# Redesigning a nanobody against a superinfection exclusion protein

The target is the superinfection exclusion protein of Alkanindiges hydrocarboniclasticus, or possibly one domain of it: MTGSKPDNNTAINNQAGNFKNPLRVWWIPQFPMDEPFYVAVNTVEEGRLIMDTLAKYDIFQFENRIKPDYSNAGGLEEFEDGEWHEWQNEEGDTIDDLLRAEAGV

The starting nanobody and first reference, numbered sequentially along its chain: EVQLVESGGGLVQAGGSLRLSCAASGSNFKIAMSRWYRQAPGKQRELVASISKSGITNYVDSVKGRFTISRDNAENTLYLQMNSLKPEDTAVYYCWDLIRSKRLKIYWGQGTQVTVSS

In silico complex, binder last:
């Protein structure tokens, strides 16, 4: 079971007739899972907020002994041409690349 | 379409070493992240170590300094070097790969038994 938002292969039409492909965050916590946890988002900024929140919550759970450790991975995907692909900006940067640049690393 | 094949398990005396391997085979795929899990009798499967796409490693406290996770990207093979083994390391060890091909998917190995005798 994918846990993704329903497959709508039609790009979402916006105000100026510009199409915007669906976006989702994928997230994998340290526990064994068969599929990623997905969160549909409307913008890259929403995706960054969700990823940041998930990371902070994982750290909170670890620090309060709710779970034994944290070793998480996540990213942003874009639905295009019938498939989910890693999202990249016009320069080819992934969301991870942008987050690293902001952190100064 | 992608298969994971584990090897390297077995019986070893305490203080000994083992090296586990997990080879990923198939076509047109990239490994996004790899992990080793283990499951001792009567316990839940637990994380042992992880390695990111860029090579950043993490370990649970109980194995730090004794175990080393690594990956040969040319051979798509994940390794776990286990040194200074203790009886409490006895478990079935599973490799786990997050793999992107047409989609992002999690693959599990079938497991390899590690038994550490005192």
């Amino acid at each position: 079971m994918t846990g993704s938002k329903p497959d709508n292969n039609t790009a979402i039409n916006n105000q100026a007739g510009n199409f915007k492909n669906p976006l989702r965050v994928w997230w994998i916590p340290q526990f064994p899972m068969d599929e990623p946890f997905y969160v549909a988002v409307n913008t890259v900024e929403e995706g960054r907020l969700i990823m940041d929140t998930l990371a902070k919550y994982d750290i909170f759970q670890f620090e309060n002994r709710i779970k034994p450790d944290y070793s998480n991975a996540g990213g942003l995907e874009e639905f295009e041409d019938g498939e989910w692909h890693e999202w990249q900006n016009e320069e080819g940067d992934t969301i991870d690349d942008l987050l690293r640049a902001e952190a100064g690393v | 379409e992608v298969q994971l094949v584990e090897s390297g398990g077995g019986l070893v005396q305490a203080g000994g070493s083992l090296r586990l391997s997990c080879a990923a085979s198939g076509s047109n795929f990239k490994i996004a992240m790899s992990r080793w899990y283990r499951q001792a009798p009567g316990k839940q499967r637990e994380l042992v170590a992880s390695i990111s796409k860029s090579g950043i490693t993490n370990y649970v406290d109980s194995v730090k300094g004794r175990f080393t996770i690594s990956r040969d990207n040319a051979e798509n093979t994940l390794y776990l070097q286990m040194n200074s083994l203790k009886p409490e390391d006895t478990a079935v060890y599973y490799c786990w790969d997050l793999i992107r091909s047409k989609r992002l998917k999690i693959y599990w190995g079938q497991g390899t038994q590690v038994t550490v005798s005192s």

However plausible they look, all structures and binding effects here are computed, not measured.

Round 1. The binder receives S54R in CDR2 and L98P in CDR3. S54 only grazes target R100, while L98 rests against target W26 and I28. Relative to the reference, the pair weakens the predicted association, and no reliable pose emerges. Proline may distort CDR3, or arginine may be repelled by target R100. The two effects cannot be separated.

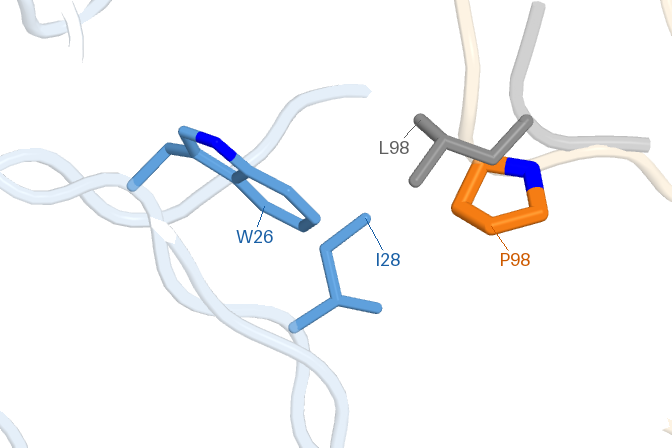
L98P near target W26 and I28, with the variant overlaid on the earlier pose and the old side chain gray, the new one orange and target residues blue. Dashes in these pictures mark polar contacts in a single prediction; the discussion ignores those that don't recur across predictions.

Round 2. Next come S50Y in CDR2 and K102L in CDR3. S50 hydrogen-bonds to target S71, and K102 brushes target E83 and W84. With these replacements, the reference is expected to remain the better binder. The variant's position is uncertain. A tyrosine ring may not fit where serine does, though losing a positive charge near E83 could also matter.

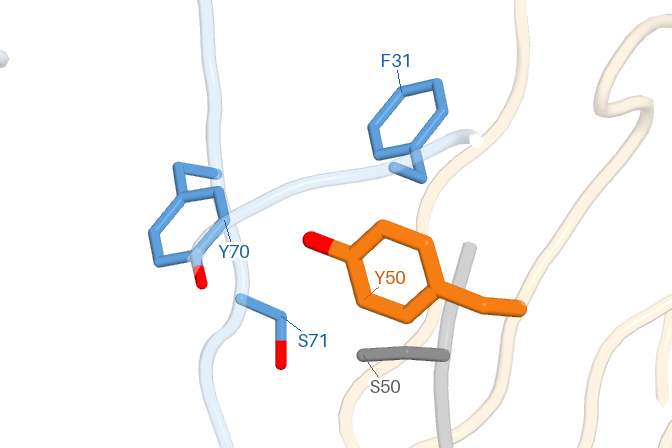
S50Y beside target F31, Y70 and S71.

Round 3. I106Y changes a CDR3 residue nestled among target I28, M33, D34 and E35. In this variant, predicted recognition is poorer than in the reference. Its contacts cannot be read with confidence, but a site that accommodates compact isoleucine may lack room for a long, rigid ring.

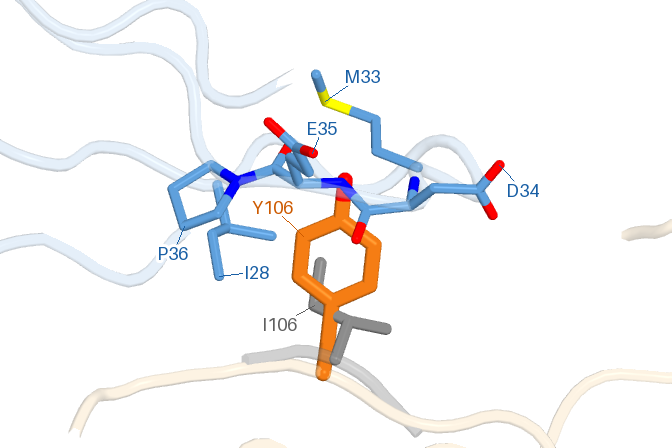
I106Y overlaid on the earlier pose, with target I28, M33, D34, E35 and P36.

Round 4. M33E in CDR1 is paired with S54D. The binder's M33 leans on target A73, and S54 lies just within reach of target R100. The pair weakens the modelled association relative to the reference and leaves the pose unresolved. Glutamate is a poor partner for alanine's methyl group, and aspartate might be repelled by the nearby target D96 and D97.

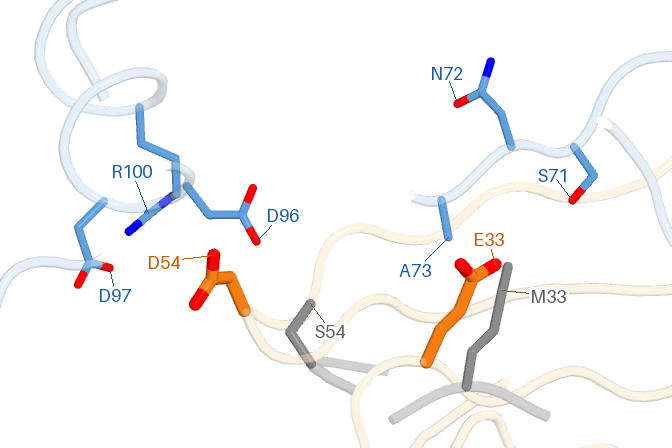
M33E and S54D with target S71, N72, A73, D96, D97 and R100.

Round 5. M33A, on its own, shortens the binder side chain that meets target A73. The reference is predicted to stay the better binder, and the variant finds no dependable placement. Since alanine adds neither charge nor bulk, the likely cost is the loss of methionine's nonpolar reach.

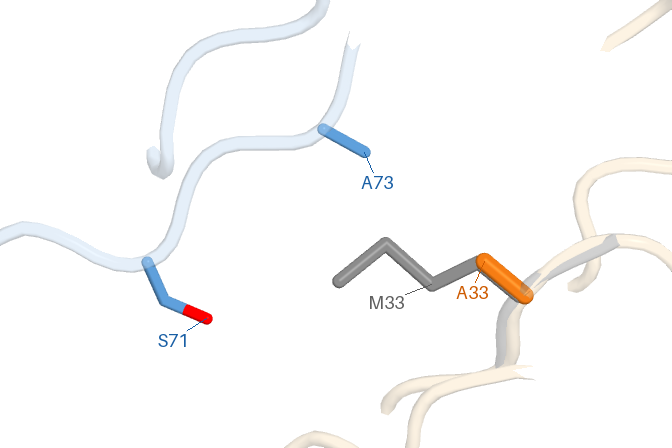
M33A overlaid on the earlier pose, near target S71 and A73.

Round 6. M33G removes that same side chain from target A73, while R103E reverses the charge of a CDR3 residue with no lasting target contact. Computed recognition is poorer than in the reference, with no trustworthy pose. This fits a need for methionine's bulk, although a new negative charge near an acidic target may contribute.

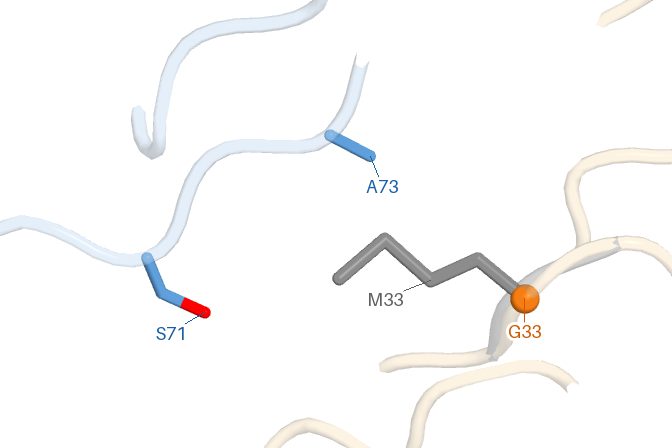
M33G overlaid on the earlier pose, near target S71 and A73.

Round 7. R35L replaces a CDR1 arginine that hydrogen-bonds to the target backbone at P29 and S71. Relative to the reference, it weakens the predicted association. The complex cannot be modelled with confidence, plausibly because leucine's side chain has no hydrogen-bond donors to offer the backbone oxygens.

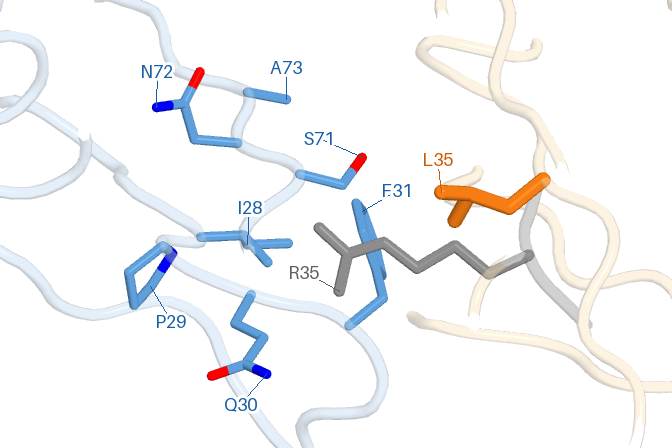
R35L with target I28 to F31 and S71 to A73.

Round 8. A32L in CDR1 accompanies S54W. A32 makes no persistent contact, and S54 only skims target R100. With both in place, the reference is predicted to be outperformed by a wide margin. L32 now meets target W26, while W54 lies against D96, D97 and R100 on a target helix and hydrogen-bonds to D97. Elsewhere, binder K53 gains salt bridges to D96 and D97, and binder L47 reaches target D69. The larger side chains probably fill unused space, though neither can take the credit alone. This variant becomes the reference.

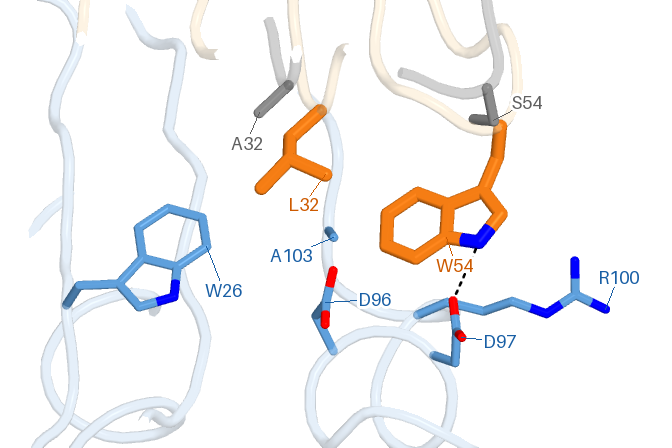
S54W and A32L with target W26, D96, D97, R100 and A103.

Round 9. R35F puts an aromatic ring in place of the binder's arginine, which now hydrogen-bonds to the target backbone at I28 and P29. Predicted recognition is far poorer than in the reference, and the pose becomes uncertain. Phenylalanine supplies bulk without donors, so, as with leucine, the missing hydrogen bonds are the likely problem.

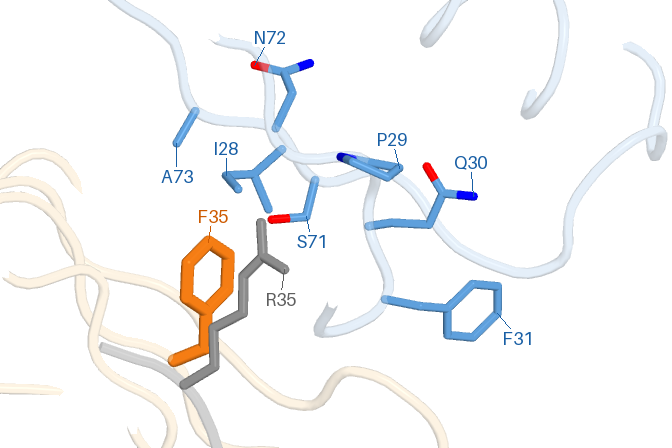
R35F with target I28 to F31 and S71 to A73.

Round 10. W54H and L98Y are tried together. W54 covers target D96, D97 and R100, hydrogen-bonding to D97, and L98 contacts target W26 and I28. The pair sharply weakens the computed association relative to the reference. No convincing pose remains. Histidine may cover too little of the helix, tyrosine may crowd W26 and I28, or both.

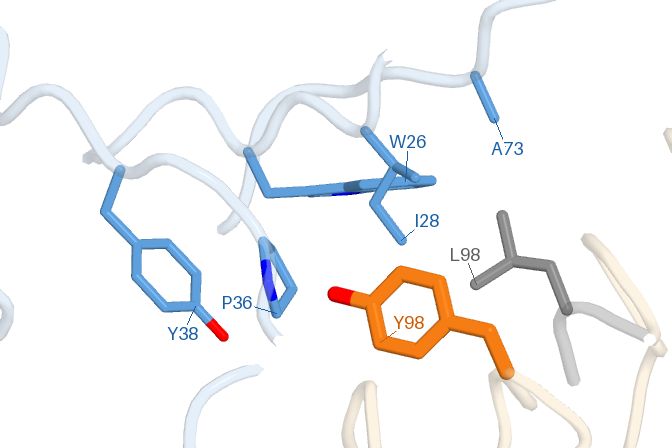
L98Y with target W26, I28, P36, Y38 and A73.

Round 11. S50M is combined with W96T in CDR3. S50 hydrogen-bonds to target S71, and W96 presses against target I28. The reference is expected to remain by far the better binder, and the variant cannot be placed reliably. Either loss could be responsible, since methionine lacks serine's hydroxyl and threonine has little of tryptophan's surface.

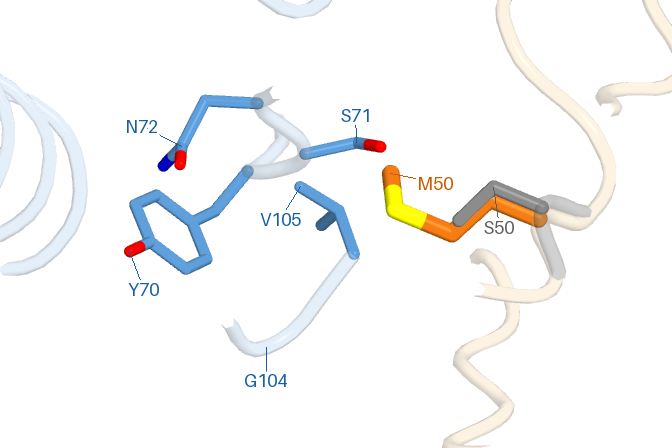
S50M overlaid on the earlier pose, with target Y70, S71, N72, G104 and V105.

Round 12. L98V trims the binder side chain that touches target W26 and I28. In this variant, predicted recognition improves over the reference. V98 keeps I28 but loses W26, and binder W96 gains a hydrogen bond to the backbone of target M33. Valine branches close to the backbone, which may steady CDR3 and let its neighbor settle. L98V is carried into the new reference.

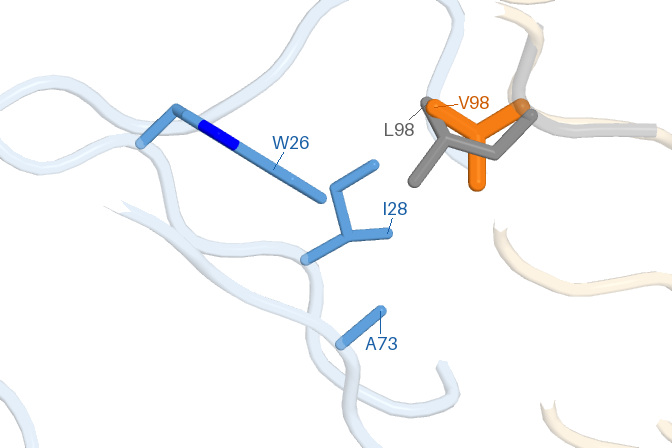
L98V with target W26, I28 and A73.

Round 13. The binder takes L32F and, in CDR3, R100Y. L32 sits against target W26, while the binder's R100 forms a salt bridge with target E77 and touches E86. Relative to the reference, the pair greatly weakens the predicted association and yields no credible pose. Tyrosine cannot replace the salt bridge, and phenylalanine may be too large beside W26, but their shares are unknown.

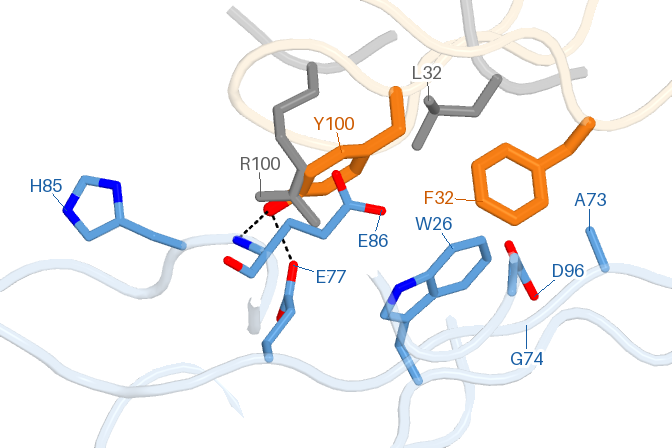
R100Y and L32F with target W26, A73, G74, E77, H85, E86 and D96.

Round 14. R35A cuts back the binder's arginine, here hydrogen-bonded to the target backbone at I28, P29 and S71 and to the S71 side chain. The reference is predicted to stay much the better binder. A35 holds no consistent contact, and binder V60 loses touch with target D69. Small, medium and large nonpolar side chains have now all fared worse here, which points to arginine's reach and hydrogen bonding.

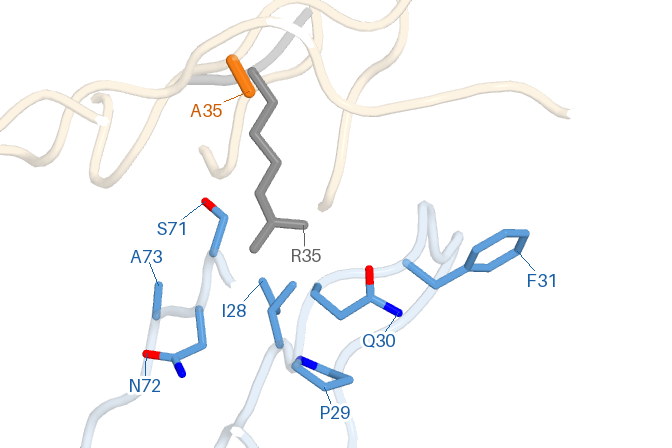
R35A with target I28 to F31 and S71 to A73.

Round 15. S50D arrives with V98I. The binder's S50 hydrogen-bonds to target S71, and V98 contacts target I28. Modelled recognition improves over the reference. D50 keeps the bond to S71, and I98 touches both W26 and I28, although binder R35 loses its bond to the I28 backbone and binder L47 leaves target D69. Isoleucine may combine valine's branching with leucine's reach, while aspartate stays short and polar. Their contributions are not isolated, and both enter the new reference.

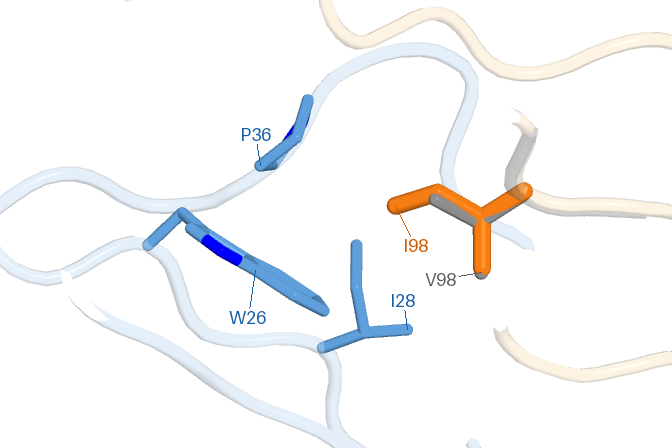
V98I with target W26, I28 and P36.

Round 16. D50E and I56Y both enlarge CDR2 side chains. D50 hydrogen-bonds to target S71, and I56 rests against target R100. Relative to the reference, the pair strongly weakens the predicted association. E50 still bonds to S71, while Y56 only brushes target R100 and V105. Looser packing at position 56 or crowding by the longer glutamate could contribute, but the contacts do not fully explain so large a drop.

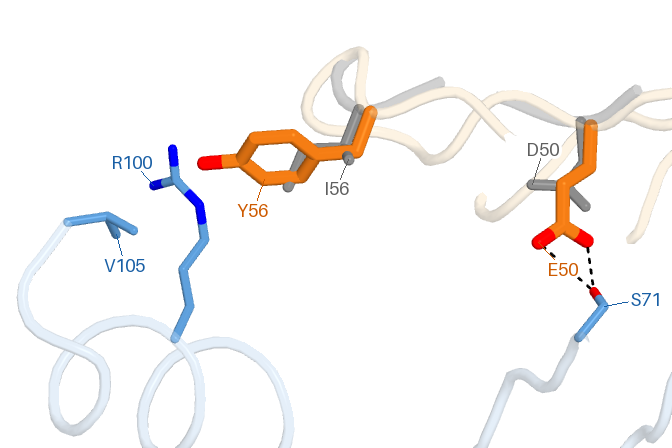
I56Y and D50E with target S71, R100 and V105.

The best design is the one from round 15, which differs from the start by A32L, S50D, S54W and L98I. It is predicted to bind far better than the starting nanobody, and its interface is modelled with confidence.

Its sequence is: EVQLVESGGGLVQAGGSLRLSCAASGSNFKILMSRWYRQAPGKQRELVADISKWGITNYVDSVKGRFTISRDNAENTLYLQMNSLKPEDTAVYYCWDIIRSKRLKIYWGQGTQVTVSS

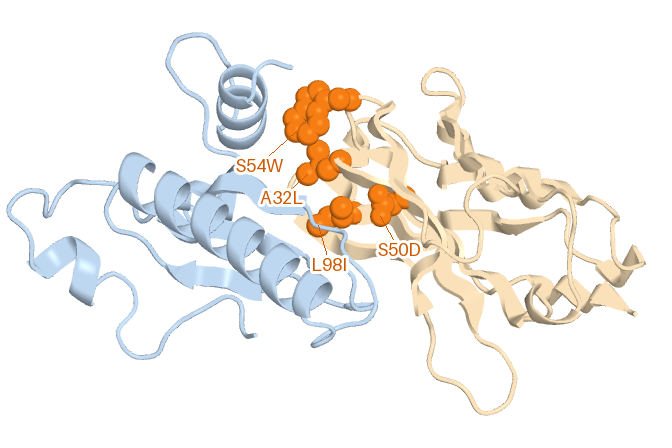
The final complex, with the target pale blue, the binder pale orange and the side chains that differ from the start shown as orange spheres.

For this target, the predictions favor closely fitted nonpolar side chains around W26, I28 and A73. On the binder, that means leucine at 32, methionine at 33, a beta-branched residue at 98 and isoleucine at 106, supported by W96 and L104. Binder Y37 and W108 hold the neighboring target loop around P32, though neither was varied.

The polar contacts appear just as specific. The models favor arginine at binder position 35 for the target's P29 backbone and S71, and a short polar residue at 50, aspartate or serine, also for S71. Tryptophan at 54 and isoleucine at 56 cover the target helix. Positive charges meet the target's acidic patches: binder K53 pairs with D96 and D97, binder R100 with E77 and E86, and binder R103 with E83.

The clearest things to avoid, each predicted to hurt on its own, are a nonpolar residue at binder position 35, alanine at 33 and tyrosine at 106. Paired replacements also argue, less firmly, against long side chains at 50, aromatic rings at 32, 56 or 98, proline at 98, shrinking W54 or W96, and removing positive charge from CDR3.